Single edits in a nanobody directed at a YcfA-like protein

The starting design was a nanobody (VHH) whose three binding loops, CDR1 to CDR3, sat against a largely helical face of a YcfA-like protein. All structures and changes in binding described here were predicted by computation, not observed in experiments.

Target sequence: MSKILPLPAKKVVKALENIGFEQIRQKGSHLFLRHPDGRTTIVPMHPTEKIGSGMINKIIKDAKITRNEWIELINRLILF

Starting nanobody: EVQLVESGGGVVQPGRSLRLSCAASGFTFSDYTLHWVRQAPGKGLEWIGNIWSGGYAQYNPSLKSLVTISRDDSTNTLYLQMNSLRAEDTAIYYCARFNGFGLEVRPGPGDYWGKGTLVTVSS

A model of the two together, with the target as the first chain:
């Protein structure tokens, strides 16, 4: 059984890029990403901290994908 | 048990259109991203595209003008519409449940594939 785990910011950003989000700008520790269809999200970029599951759930909601889609995406990125 | 069953393949003349179906069972269809992949005779796997749970589709850039992917969550069915078919579109067409990089198809643990449906484009 898989669950949403804390992840390094780099892996969260890579997952969003695989969905089609593009990095737009970073202001302080916050990276803004935008999908060509208008969806947006913000990823906190702290090099020594993982993004907690609460923030990941918010990012998943911003991306309009399901929890199961996120888990499968992350599992595949981990393998490669 | 996860099952994906493709249908709608057959022999079709060049220039015609064809719609393939994929019937899904054994999982919550509306929660997952689904993919179409094809394999021409003697060739490797070629990713056609995917469709996310919210209906957002991504396509192989080389095929995007020729194909449309759709889904019907009420019938657990994935569709591939192909237009202006050419002889080089002859292939076995698979539906699959895997998430990850769209252009690189690499079967792995936890992936589910149908057995495929053969499309032959021939005069």
């Amino acid at each position: 059984m898989s669950k949403i785990l804390p992840l390094p910011a780099k892996k969260v950003v890579k997952a969003l890029e695989n969905i089609g989000f593009e990095q737009i700008r970073q202001k302080g520790s916050h990276l803004f990403l935008r999908h060509p269809d208008g969806r947006t999200t913000i990823v906190p970029m702290h090099p020594t901290e993982k993004i907690g599951s609460g923030m990941i759930n918010k990012i998943i909601k911003d991306a309009k994908i399901t929890r199961n889609e996120w888990i499968e995406l992350i599992n595949r990125l981990i393998l490669f | 048990e996860v099952q994906l069953v493709e249908s709608g393949g057959g022999v079709v003349q060049p220039g015609r259109s064809l719609r393939l179906s994929c019937a899904a069972s054994g999982f919550t269809f509306s929660d997952y991203t689904l993919h179409w992949v094809r394999q021409a005779p003697g060739k490797g796997l070629e990713w056609i595209g995917n469709i996310w749970s919210g209906g957002y589709a991504q396509y192989n850039p080389s095929l995007k003008s020729l194909v449309t992917i759709s889904r019907d969550d009420s019938t657990n069915t994935l569709y591939l519409q192909m237009n202006s078919l050419r002889a080089e579109d002859t292939a076995i067409y698979y539906c699959a449940r895997f998430n990850g990089f769209g252009l690189e198809v690499r079967p792995g643990p936890g992936d589910y594939w149908g057995k495929g449906t053969l499309v032959t484009v021939s005069s």

Residues are numbered sequentially along each chain, not by an antibody scheme. Binder Thr33 and Ser53 hydrogen-bonded to target Glu69, while binder Trp52 lay against target Ile19, Ile65, Glu69 and Leu73. Binder Asp31, Tyr32 and Gln58 added further contacts, and in CDR3, Arg97 and Asp111 formed salt bridges with target Glu72 and Arg76, respectively. Each variant was made from and compared with the reference, the best design up to that point.

The first edit, N99L, replaced a CDR3 asparagine that only grazed target Glu72 and Arg76. It was predicted to be deleterious and was dropped. The variant could not be placed reliably on the target, so its contacts offered no explanation.

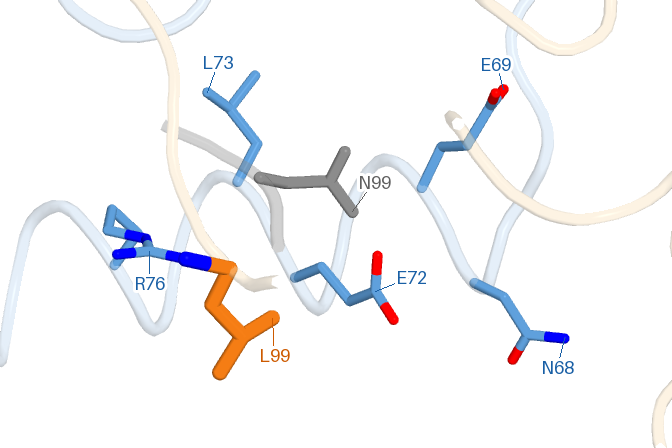
N99L, with the old side chain in gray, the new one in orange, and target Asn68, Glu69, Glu72, Leu73 and Arg76 in blue. Each close-up shows one of several predicted models, with close polar atoms joined by dashes; a bond that most other predictions lack is treated as absent in the text.

N99Y put an aromatic ring in place of the same loosely engaged asparagine. The predicted effect was neutral, and the reference stayed. Tyrosine rested against target Glu72, Asn75 and Arg76 and made a backbone hydrogen bond to Arg76, so added contact alone did not guarantee a gain.

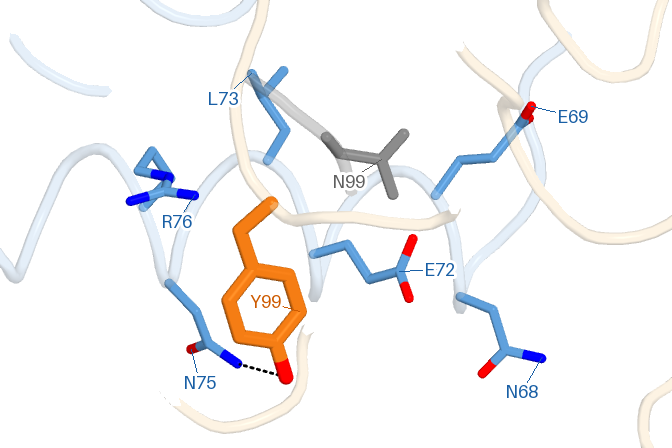
N99Y among target residues including Glu72, Asn75 and Arg76.

R97K exchanged the CDR3 arginine paired with target Glu72 for lysine. This was predicted to be neutral, and arginine was retained. Lysine formed the same salt bridge, suggesting that either positive side chain could serve.

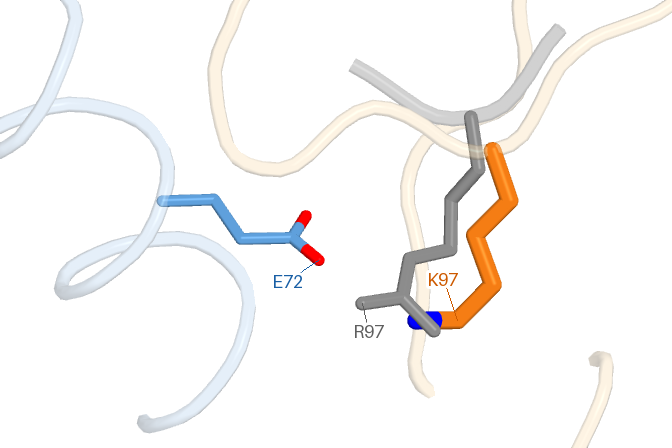
R97K beside target Glu72.

In CDR1, T33S removed a methyl group from the threonine that hydrogen-bonded to target Glu69 through both backbone and side chain. The variant was expected to be a stronger binder and became the reference. Serine kept only the backbone bond. Its smaller, unbranched side chain may have fitted against the helix well enough to outweigh that loss.

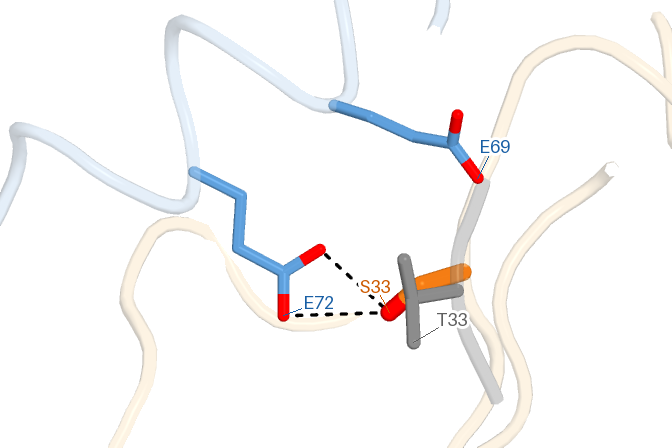
T33S beside target Glu69 and Glu72.

S33K replaced this serine, whose backbone bonded to target Glu69, with a long, positively charged residue. The edit was predicted to be strongly deleterious and was discarded. No dependable binding geometry emerged. Although the nearby target glutamates might seem to invite a lysine, there was probably too little room for one.

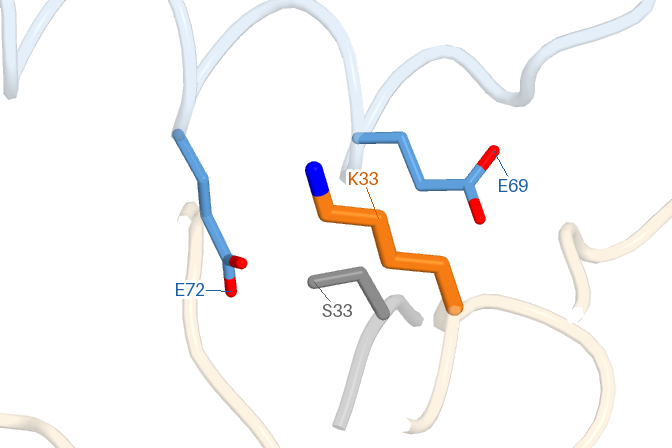
S33K with target Glu69 and Glu72.

W52F reduced the size of the CDR2 aromatic residue, which in the reference lay against target Ile19, Glu69, Glu72 and Leu73. A weaker binder was expected, so tryptophan stayed. Phenylalanine touched target Ile19, Ile65 and Glu69 but not Glu72 or Leu73, suggesting that a single ring could not span the same patch.

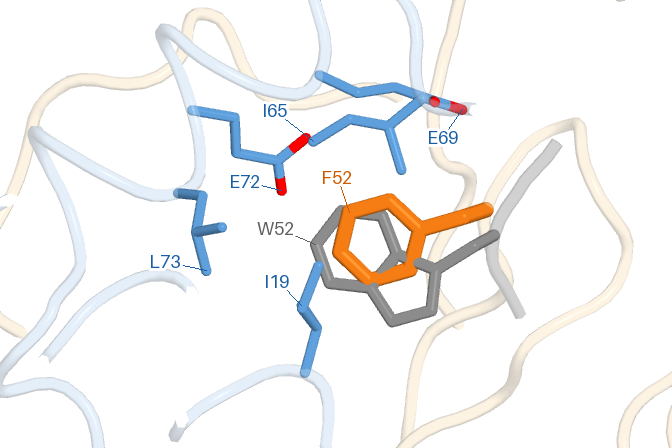
W52F against target Ile19, Ile65, Glu69, Glu72 and Leu73.

S30R introduced arginine at a CDR1 serine that lightly brushed target Thr66. It was predicted to be deleterious and was not kept. Arginine made the same marginal contact, which left the result unexplained.

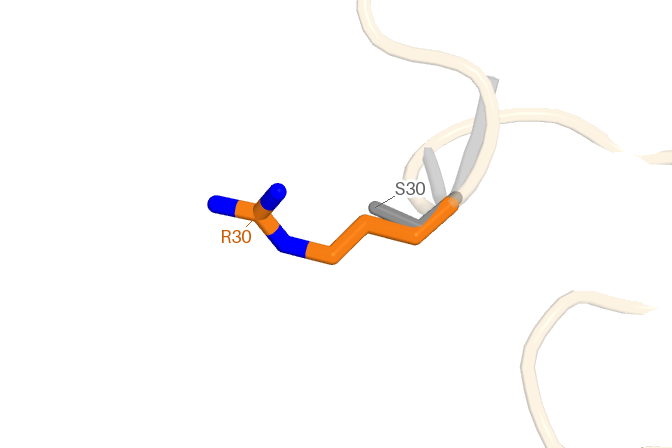
S30R, with no target residue near enough to be drawn.

G54N added a polar side chain to a CDR2 glycine that had no persistent contact with the target. Predicted to be beneficial, the edit joined T33S in the reference. Asparagine hydrogen-bonded to the backbone of target Ala63 and Lys64 and leaned against Lys64. Backbone groups are often free where a helix gives way to a loop, and the amide probably gained an anchor there.

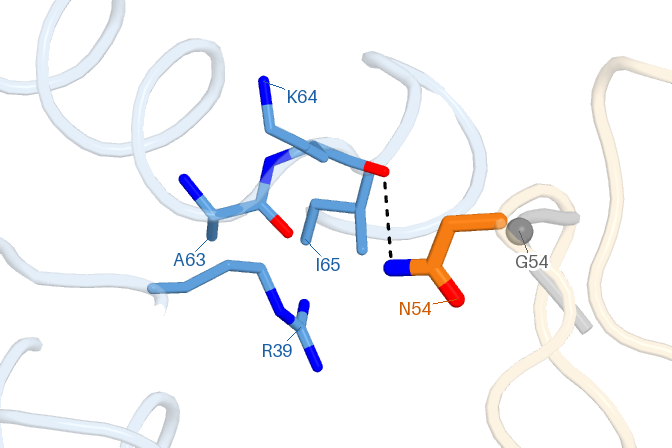
G54N near target Arg39, Ala63, Lys64 and Ile65.

S33G removed the side chain from the CDR1 serine bonded through its backbone to target Glu69. This variant was expected to be a much weaker binder and was set aside. The backbone bond survived, and binder Tyr56 and Phe98 gained contact with target Ile19 and Glu72, respectively, but binder Trp52 lost Glu72. Glycine may have loosened the loop and let its neighbors shift.

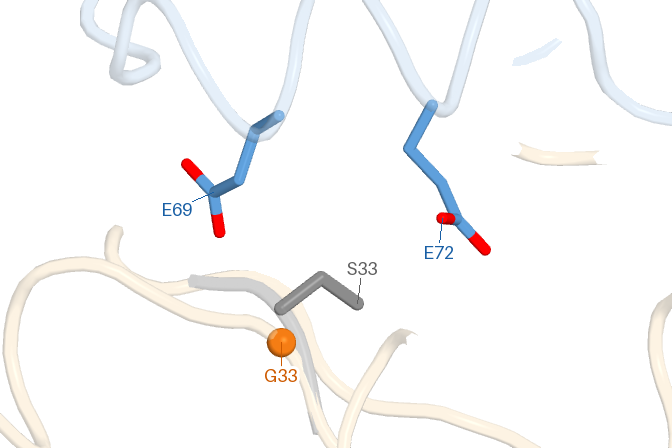
S33G next to target Glu69 and Glu72.

In CDR3, G102N altered a glycine that scarcely reached target Phe80. The edit was predicted to be neutral and was not carried forward. Asparagine found no lasting partner on the target, consistent with a position outside the main interface.

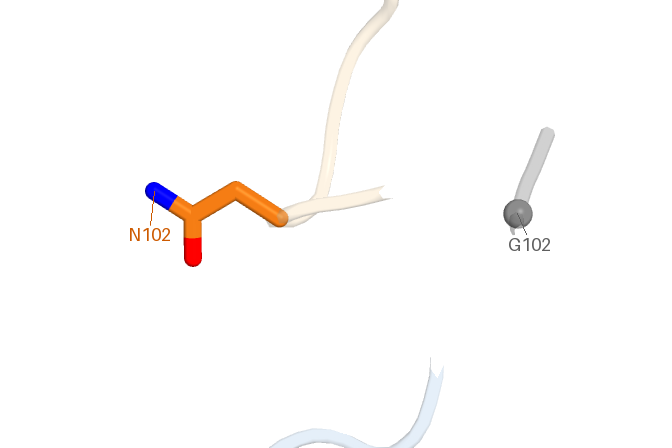
G102N, with the old binder overlaid on the new pose and no target residue close enough to draw.

W52K substituted lysine for the tryptophan covering target Ile19, Glu69, Glu72 and Leu73. The predicted effect was strongly deleterious, and the reference was unchanged. The complex could not be modelled with confidence. As with phenylalanine, the loss of the broad indole surface was the likely cause, and a charge complementary to the glutamates did not compensate.

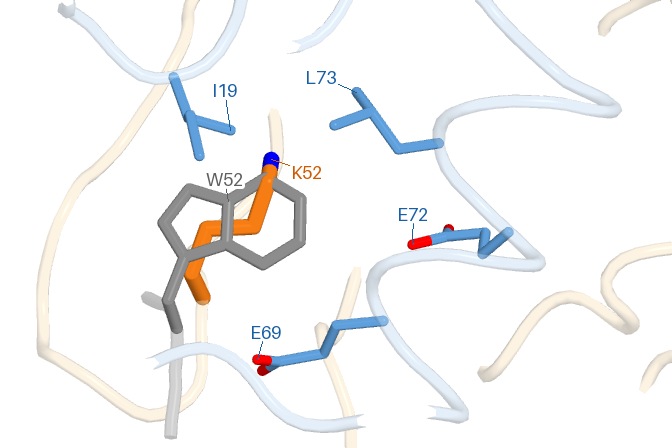
W52K with target Ile19, Glu69, Glu72 and Leu73.

G100M placed methionine at a CDR3 glycine in faint contact with target Glu72, Asn75 and Arg76. The variant was expected to be a stronger binder, making T33S/G54N/G100M the reference. Methionine settled against target Asn75, Arg76 and Leu79. Its flexible, nonpolar chain probably covered helical surface that glycine had left exposed.

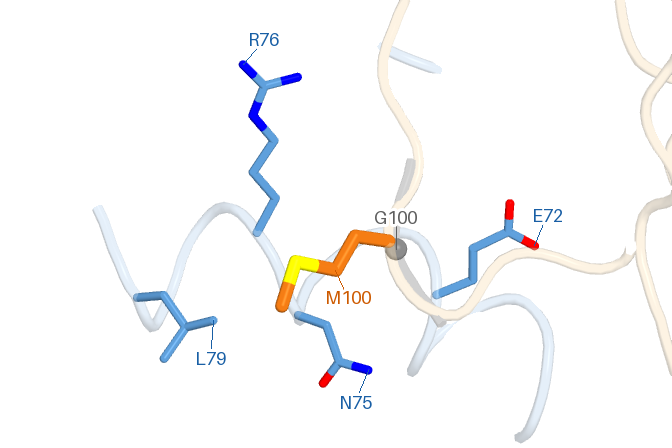
G100M alongside target Glu72, Asn75, Arg76 and Leu79.

F98L changed a CDR3 phenylalanine that only skimmed target Glu72. It was predicted to be strongly deleterious and was rejected. Leucine made equally little contact, but elsewhere binder Tyr32 and His35 lost hydrogen bonds to target Asn68 and Glu72, respectively. Target Glu72 also parted from binder Trp52 and instead met binder Tyr32 and Arg97. The phenylalanine ring may therefore have supported the arrangement of the loops.

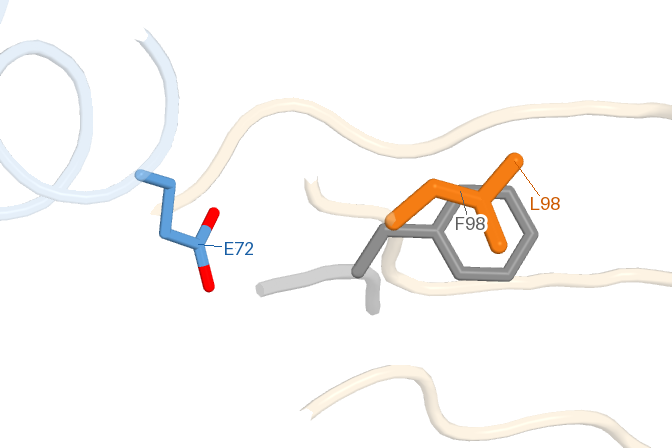
F98L near target Glu72.

D31I put a branched, nonpolar residue in place of the CDR1 aspartate whose backbone bonded to target Thr66. A much weaker binder was expected, and aspartate was retained. Isoleucine kept the bond and also packed against Thr66, so the contacts did not account for the decline. Losing a charge at a partly exposed site was one possible cause.

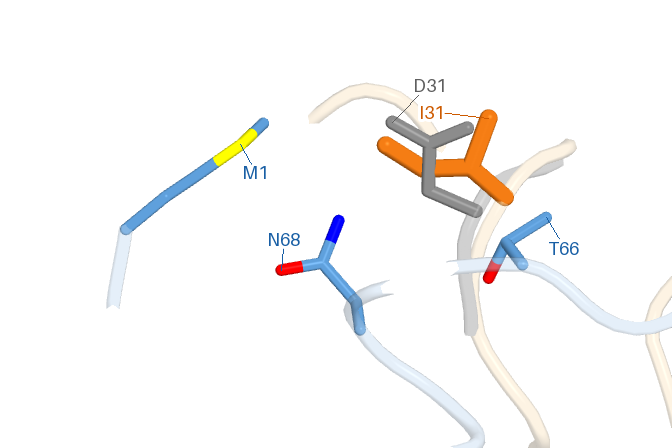
D31I with target Met1, Thr66 and Asn68.

N99H replaced binder Asn99, which by now hydrogen-bonded to target Asn75 through both backbone and side chain. The edit was predicted to be strongly deleterious and was dropped. Histidine instead bonded to target Asn18 and, through its backbone, Arg76, while touching Leu73 and Arg76. Contacts shifted in the other loops too, with binder Tyr32 and His35 losing their hydrogen bonds. Since tyrosine had been tolerated in the starting design, disruption of the newer arrangement seemed a likelier cause than ring size alone.

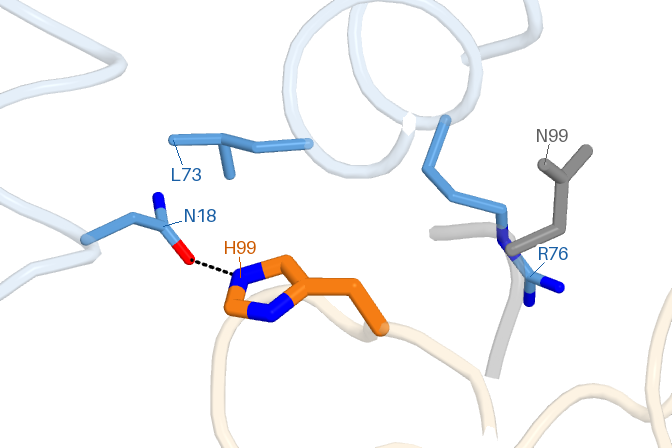
N99H with target Asn18, Leu73 and Arg76, the old binder overlaid on the new pose.

S53T added a methyl group to the CDR2 serine that held target Glu69 by backbone and side-chain hydrogen bonds. The variant was expected to be a far weaker binder, so serine stayed. No reliable placement on the target was obtained. Threonine preserved the hydroxyl, but its branch may have crowded the site.

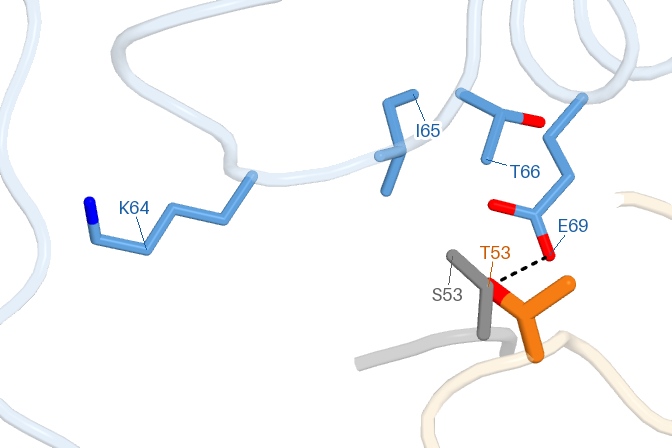
S53T among target Lys64, Ile65, Thr66 and Glu69.

S33T restored the starting threonine where binder Ser33 made a backbone bond to target Glu69. The reversal was predicted to be strongly deleterious and was not adopted. The side-chain bond to Glu69 returned, as did the salt bridge from binder Arg97 to target Glu72. However, binder His35 and Trp52 lost their contacts with Glu72, and binder Gln58 no longer lay against target Ile19. The extra methyl group apparently imposed a less favorable fit on its surroundings.

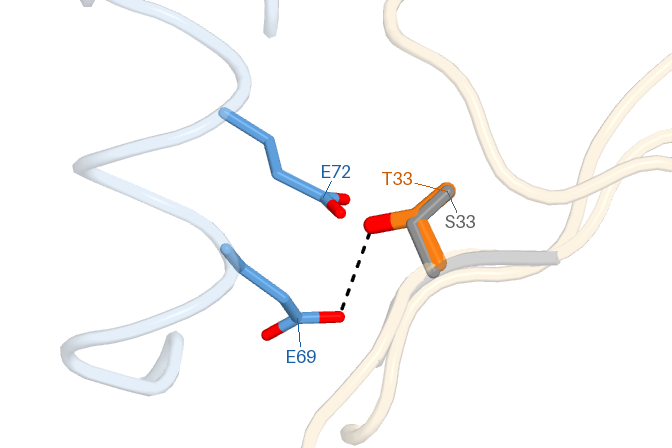
S33T beside target Glu69 and Glu72.

Y32F removed the hydroxyl from a CDR1 tyrosine that both rested on and hydrogen-bonded to target Asn68. The edit was predicted to be neutral, and the reference stood. Phenylalanine kept the packing without the bond, suggesting that the hydroxyl contributed little.

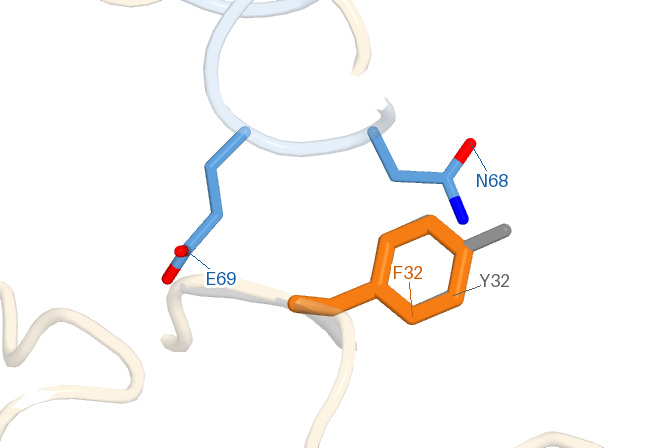
Y32F near target Asn68 and Glu69.

The best design overall was T33S/G54N/G100M. It was expected to be a much stronger binder than the starting nanobody, and its interface was modelled with confidence.

Final nanobody: EVQLVESGGGVVQPGRSLRLSCAASGFTFSDYSLHWVRQAPGKGLEWIGNIWSNGYAQYNPSLKSLVTISRDDSTNTLYLQMNSLRAEDTAIYYCARFNMFGLEVRPGPGDYWGKGTLVTVSS

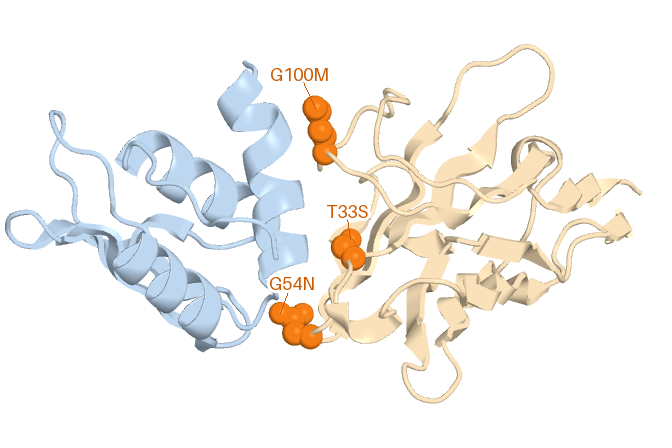
The final complex, with the target in pale blue, the binder in pale orange and the side chains that differ from the start as orange spheres.

Taken together, the predictions favored a binder centered on the target helix bearing Glu69 and Glu72. Small, unbranched serines suited binder positions 33 and 53 beside target Glu69, and position 52 called for the broad ring of tryptophan across target Ile19 and Leu73. On one flank, an amide at binder position 54 reached the backbone of target Ala63 and Lys64. On the other, binder Asn99 bonded to target Asn75, a flexible nonpolar side chain at position 100 extended to target Leu79, and the unedited binder Phe101 lay against target Asn18, Glu72 and Leu73.

The predictions also favored keeping binder Asp31 and Phe98 despite their sparse side-chain contacts, whereas conservative edits at 32 and 97 and asparagine at 102 were tolerated. The binder edits to avoid were branching at 33 or 53, glycine at 33, lysine at 33 or 52, a smaller ring at 52, arginine at 30, and leucine or histidine at 99. Neither an extra contact nor an opposite charge was enough in itself to improve predicted binding.